Biochemist: The target is a DUF960 family protein from Brochothrix thermosphacta.

Target sequence: MIDKYVTRVAHTEIPFVLQQLIWRLYERGYPETKKQDYLQVFIINREEGYTKITMKQERPMEKQVIPINQLFDFNGSVWLIKENEYIVMMLPSDY

Starting binder: MNVKNEDGEPLMDPKVYKEDGELVVEIYMERGDREYTVVVRSRDAEEVKRRARELVMKRARELGIPEWRADVFLAAVEVLVENAAQ

Here is the predicted structure of the unmutated complex.
Amino acid sequence: MIDKYVTRVAHTEIPFVLQQLIWRLYERGYPETKKQDYLQVFIINREEGYTKITMKQERPMEKQVIPINQLFDFNGSVWLIKENEYIVMMLPSDY
Amino acid sequence: MNVKNEDGEPLMDPKVYKEDGELVVEIYMERGDREYTVVVRSRDAEEVKRRARELVMKRARELGIPEWRADVFLAAVEVLVENAAQ
Repeated sequence: MIDKYVTRVAHTEIPFVLQQLIWRLYERGYPETKKQDYLQVFIINREEGYTKITMKQERPMEKQVIPINQLFDFNGSVWLIKENEYIVMMLPSDY
Repeated sequence: MNVKNEDGEPLMDPKVYKEDGELVVEIYMERGDREYTVVVRSRDAEEVKRRARELVMKRARELGIPEWRADVFLAAVEVLVENAAQ
């Protein structure tokens, strides 16, 4: 079990339900592989009537697009950065 | 909702609320000319999540909705239930 943290800015800016969904997607991983890079990038785009979540990593190169019939009051990028014994949810501006 | 994907045009629309001390999950599911409504209610959030997952996965299979798509949708439903149970 790894300890999970959220920066104050990320906690304030990201709707709670979206934060929980991002954690669930991280735990679920990619369809093609279980290997996860230390950096996971979630790009949240509001579309007409739905939200598009793009989850991606560099090593190995993986990307999945998850359309959700739900609107969240957030538009932008969220990073999960894994350190040795913990993982932090943050906005790019927190880095 | 107009979620576009290559396997068709499924719609899965959740409502989660409390009524008389019970957690209620109502999920409208549609693909093509077929539709289902899943209704689960219980005072126990874990029971609601378990039954919702069971029923949604069953109906997703019957509608030809990919399992991963239903699983992602259920992740959102489960979070909504947890928030309502608070």

Every structure and outcome here is predicted by computation, with no binding measured.

The first mutant is A75G. Binder A75, in the second helix, rests against target R24. How should it rank against our working design, the starting binder?

Structural biologist: Below it in predicted binding, with no reliable placement on the target. Glycine probably costs both a small contact and helix stability.

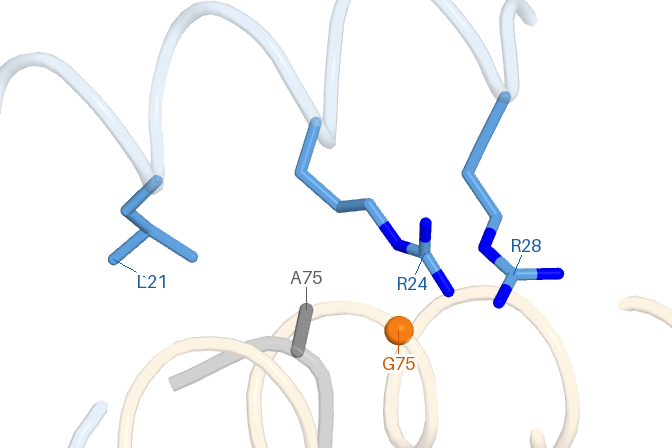
A75G near target L21, R24 and R28, with the old side chain gray, the new one orange and target residues blue. In every panel, a dashed line is a polar contact in that particular model; the text counts only contacts that most of the models share.

Biochemist: Binder M1 lies against target G49 and N69. Does M1L gain or lose affinity?

Structural biologist: Neither, by prediction. Leucine hydrogen-bonds to target N69 through backbone, so methionine's side chain seems dispensable.

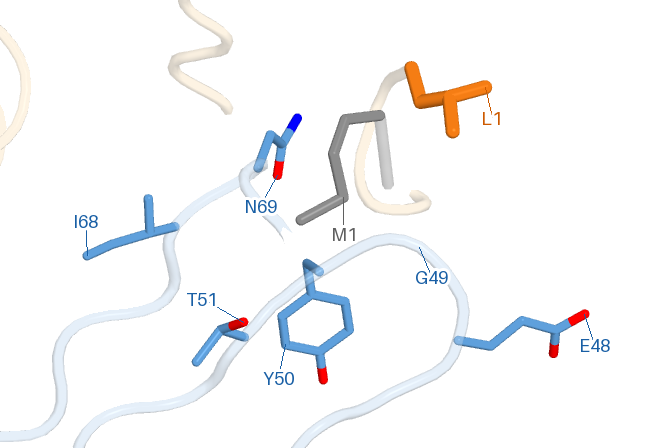
M1L near target G49, Y50 and N69.

Biochemist: M1F+N83V changes that methionine and binder N83, which contacts target V17. Helps, hurts or neutral?

Structural biologist: Neutral in the model. Phenylalanine finds no lasting partner, while valine keeps the V17 contact.

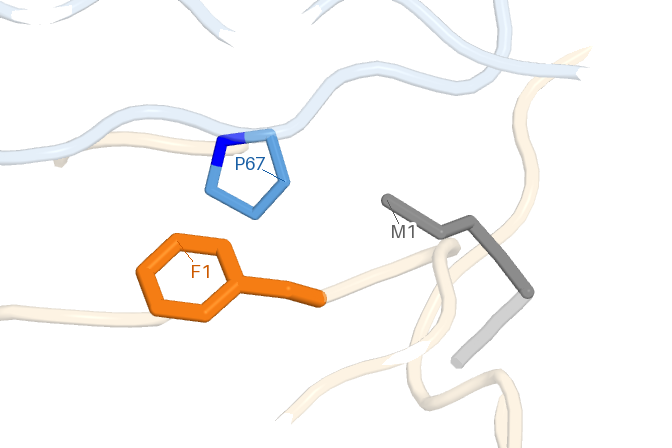
M1F near target P67, with the old binder overlaid on the new pose.

Biochemist: Binder K49, in the first helix, makes no regular target contact. Is K49I an improvement or a regression?

Structural biologist: It is predicted to perform on par. Isoleucine stays clear of the target too.

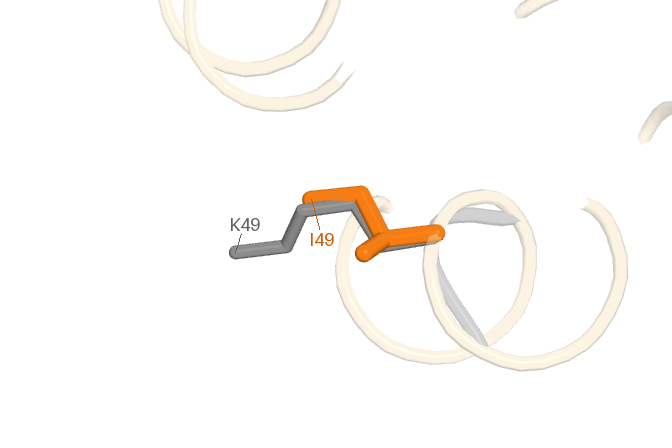
K49I, with the old binder overlaid on the new pose and no target residue nearby.

Biochemist: Binder L80 grazes target V17 and Q70. Does L80R bind better?

Structural biologist: No, predicted binding is worse, and the pose becomes uncertain. A charge may be unwelcome beside the greasy V17.

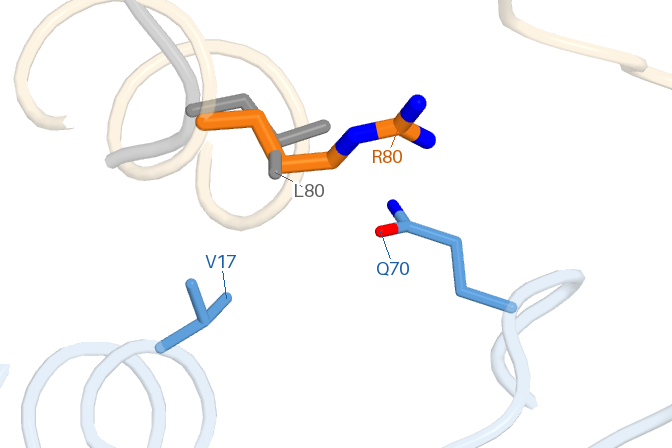
L80R near target V17 and Q70.

Biochemist: Binder N2 brushes target Y50, and binder E82 forms a salt bridge with target R24. Is the effect of N2S+E82K positive, negative or null?

Structural biologist: Negative, as computed, without a dependable pose. Lysine could repel R24, but the two swaps cannot be separated.

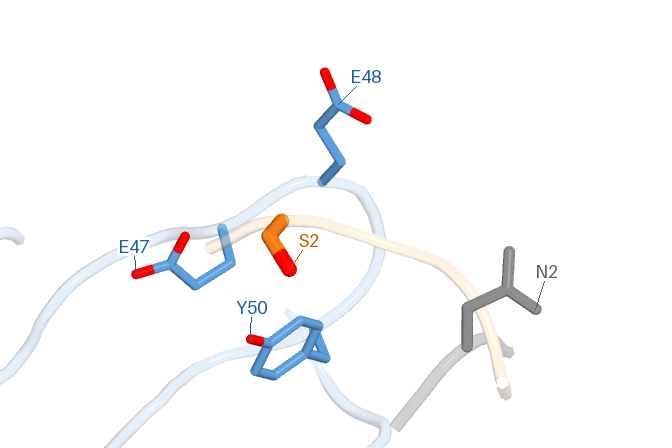
N2S near target E47, E48 and Y50, with the mutant overlaid on the earlier pose.

Biochemist: Binder M12 only skims target N69, as L80 does V17 and Q70. Where does M12N+L80K rank?

Structural biologist: Below the working design in predicted binding, again with uncertain docking. That echoes L80R, though M12N may contribute.

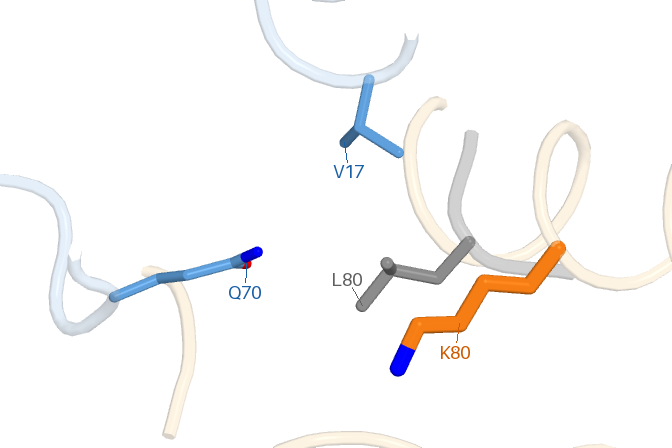
L80K near target V17 and Q70.

Biochemist: M1F+K4R replaces the methionine by target G49 and N69, plus binder K4, which grazes target P67. Gain or loss?

Structural biologist: Predicted affinity is essentially unchanged. Neither new side chain settles against the target, and position 4 stays positive.

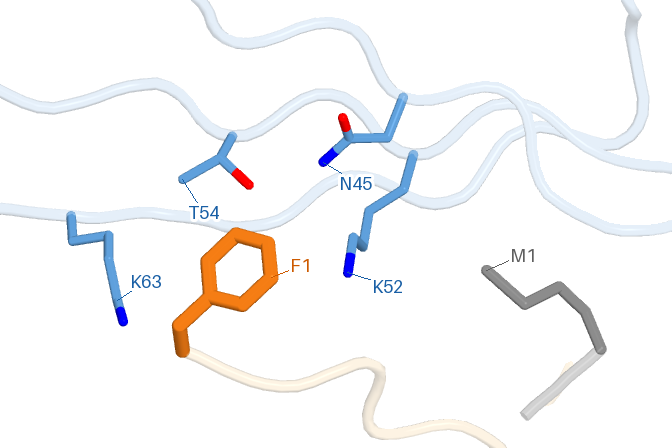
M1F near target N45, K52, T54 and K63, with the old binder overlaid on the new pose.

Biochemist: M1L+D13S changes that methionine again, along with D13, which sits in the binder's first strand without a target partner. How do you rate it?

Structural biologist: It helps greatly in the prediction and becomes the working design. Binder L1 has no steady partner, but S13 meets target P67. Binder P14 now rests against target I68 and pairs backbones with N69, while binder V16 makes a backbone hydrogen bond to target Q70. Since M1L alone is neutral, D13S probably drives this: a small, uncharged side chain may let the strand approach the target's edge.

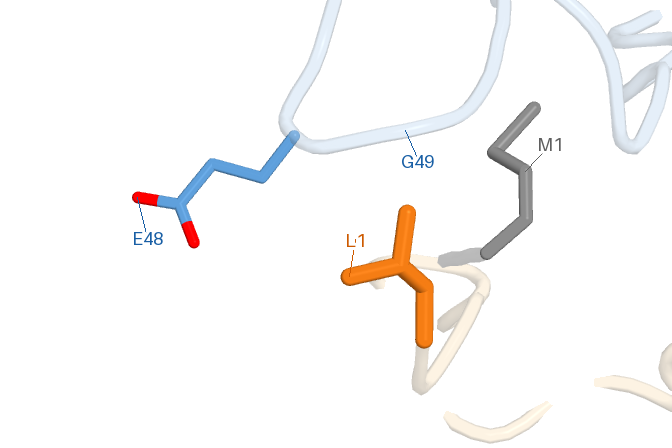
M1L near target E48 and G49, with the old binder overlaid on the new pose.

Biochemist: Binder E35, in the third strand, has no regular target contact. Is E35S an improvement or a regression?

Structural biologist: A large predicted regression. Serine makes no contact either, yet the binder's P14 and V16 hydrogen bonds disappear, as does the contact between binder L80 and target L21. The effect seems indirect, perhaps through the binder's fold.

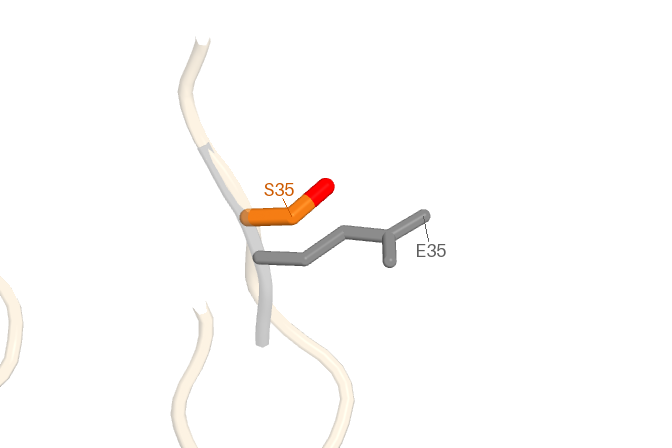
E35S, with no target residue close enough to draw.

Biochemist: Binder A75 now lies against target R24 and R28. Does A75G improve binding on this background?

Structural biologist: No, predicted binding is far worse, with no trustworthy pose. The methyl group probably helps seat the helix against those arginines.

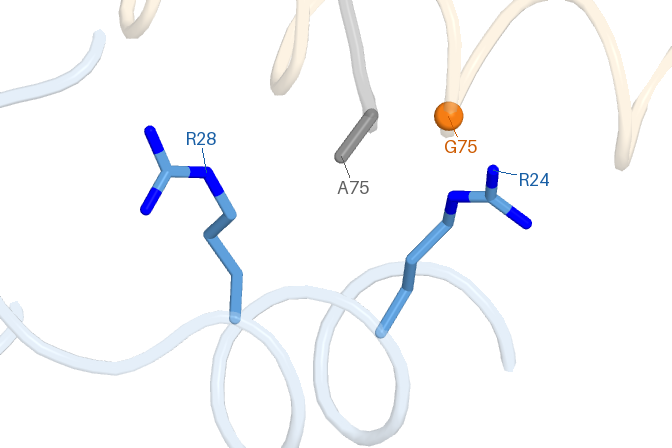
A75G near target R24 and R28.

Biochemist: Binder A76 only just reaches target L21, I66 and I68. What is the effect of A76I?

Structural biologist: Negative for predicted affinity. Isoleucine engages all of them plus target L25, binder L11 meets target P67, and binder S13 hydrogen-bonds to target N69's backbone. Those added contacts don't explain the decline; the extra bulk may strain the fit.

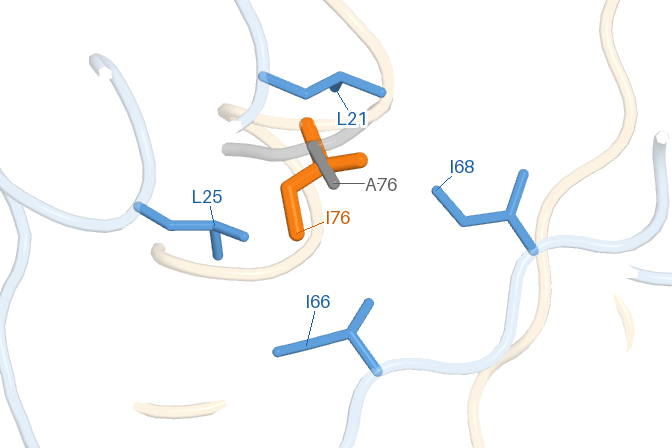
A76I among target L21, L25, I66 and I68.

Biochemist: Binder V3 sits against target Y50 and P67. How should V3L rank?

Structural biologist: Lower in predicted binding. Leucine keeps those partners and binder S13 gains a hydrogen bond to target N69's backbone, but binder L80 loses target L21 and F72. The longer side chain may shift the binder.

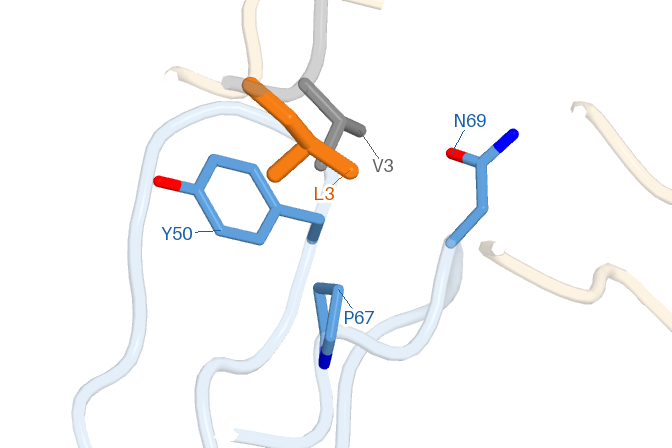
V3L near target Y50, P67 and N69.

Biochemist: Binder L1 has no lasting contact. Does L1K gain or lose affinity?

Structural biologist: It gains predicted affinity and becomes the working design. Lysine has no fixed partner, and binder L80 loses target F72, so contacts don't explain it. Loose attraction to nearby target E48 is one possibility.

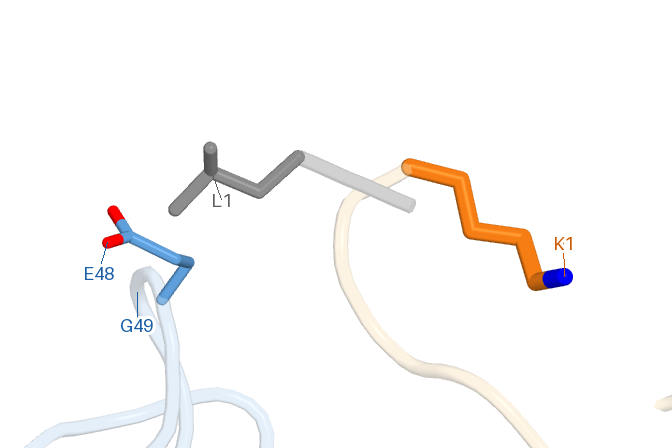
L1K near target E48 and G49.

Biochemist: Binder A75 still rests against target R24 and R28. With K1 present, does A75G help, hurt or do nothing?

Structural biologist: It hurts in the model. Glycine hardly reaches R24, and binder E82 loses its salt bridge to that arginine. Gains elsewhere, including binder L11 against target P67 and binder L80 against target F72, apparently cannot make up for a looser helix.

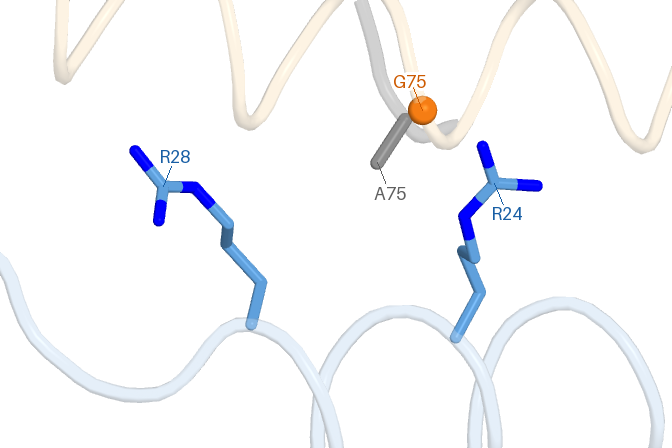
A75G beside target R24 and R28.

Biochemist: Binder E9 is in a loop, with no regular target partner. Is E9L an improvement or a regression?

Structural biologist: A predicted improvement, and we carry it forward. Leucine itself stays off the target, but binder E6 now contacts target K52 and forms a salt bridge with it, and binder R69 hydrogen-bonds to target V65's backbone. The swap may reposition the loop.

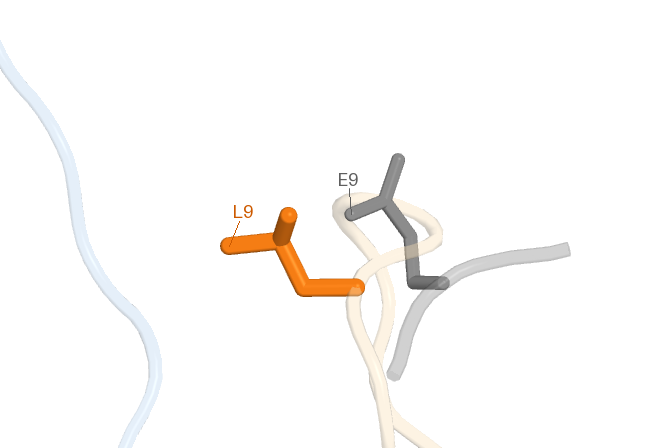
E9L, with no target residue close enough to draw.

Biochemist: Binder P14 rests against target I68 and pairs backbones with N69. Does P14L bind better?

Structural biologist: No, it is expected to bind far worse. Leucine keeps both interactions, and binder E78 gains a salt bridge to target R28. However, binder V16 loses its hydrogen bond to target Q70, and binder E6 no longer nestles against target K52. Proline's rigid ring may hold the strand in shape.

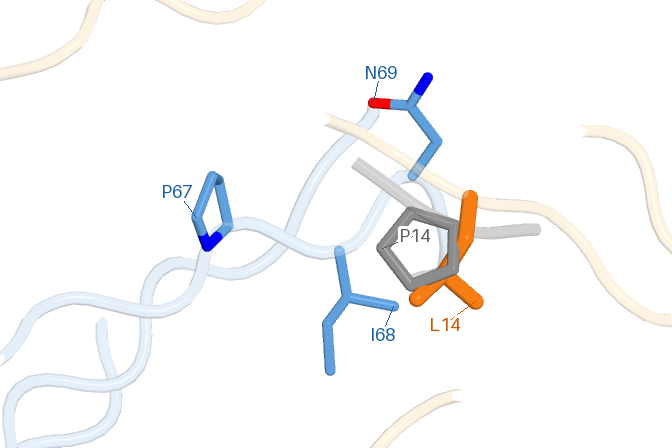
P14L near target P67, I68 and N69.

Biochemist: What about P14F at that same proline by target I68 and N69: positive, negative or null?

Structural biologist: Strongly negative in the prediction. Phenylalanine touches I68, but the backbone pairing goes, and binder E6, S13 and K15 lose side-chain contact with target K52, P67 and N69, respectively. Binder S13 gains a hydrogen bond to N69 and binder V72 meets target I66, evidently without compensating. Both replacements suggest a need for something compact and rigid.

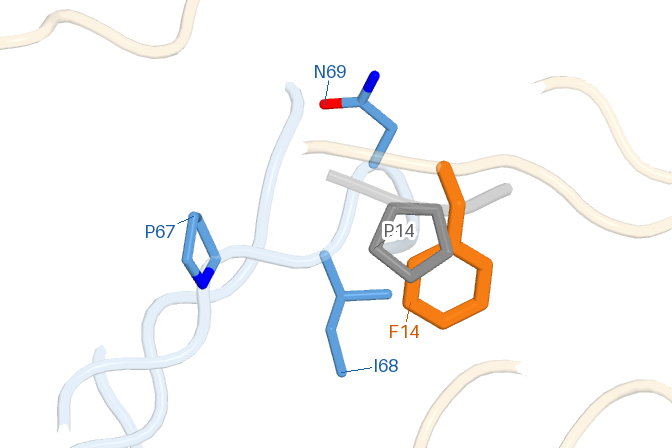
P14F near target P67, I68 and N69.

Biochemist: Binder K4 now brushes target Y50. How should K4L rank?

Structural biologist: Far below the working design in predicted binding. Leucine settles against target V65 and P67, but binder E6 loses target K52, salt bridge included. The new hydrophobic contact may pull the loop out of place.

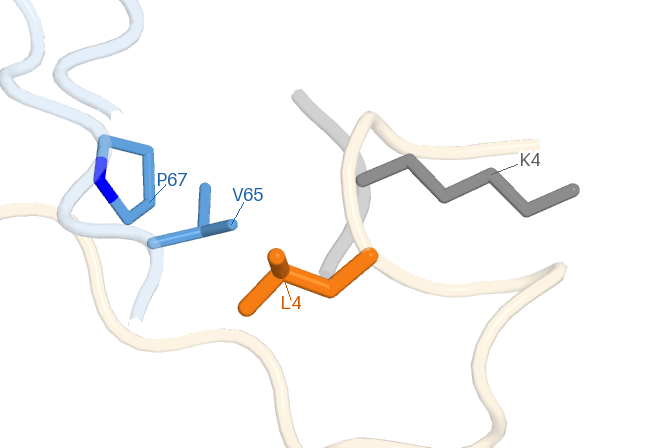
K4L near target V65 and P67.

Biochemist: Which design is best overall?

Structural biologist: The one carrying M1K+E9L+D13S relative to the start. It has a confidently modelled interface and far better predicted binding.

Final binder: KNVKNEDGLPLMSPKVYKEDGELVVEIYMERGDREYTVVVRSRDAEEVKRRARELVMKRARELGIPEWRADVFLAAVEVLVENAAQ

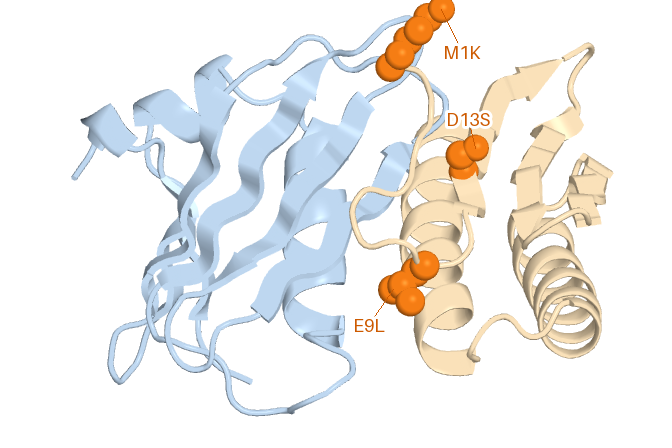
The final complex, target pale blue and binder pale orange, with side chains changed from the start as orange spheres.

Biochemist: What does this target want from a binder?

Structural biologist: The predictions favor a strand running along target P67 to Q70, with small, neutral S13, rigid P14, and backbone hydrogen bonds from P14 and V16. In the binder's opening loop, they favor V3 against target Y50 and P67, acidic E6 facing target K52, and lysine at position 1 and leucine at 9, both apparently acting indirectly.

The binder's second helix supplies acids, D71 for target R28 and E78 and E82 for target R24. It also supplies hydrophobic side chains: F73 against target I66 and P67, V79 against target L21, and L80 against target F72. Alanine is preferred at binder positions 75 and 76.

The predictions argue against glycine at 75, extra bulk at 3, 14 or 76, positive charge at 80 and possibly 82, leucine at 4, and serine at 35. A swap that adds local contacts can still lower predicted affinity, especially when the strand or loop loses its hold.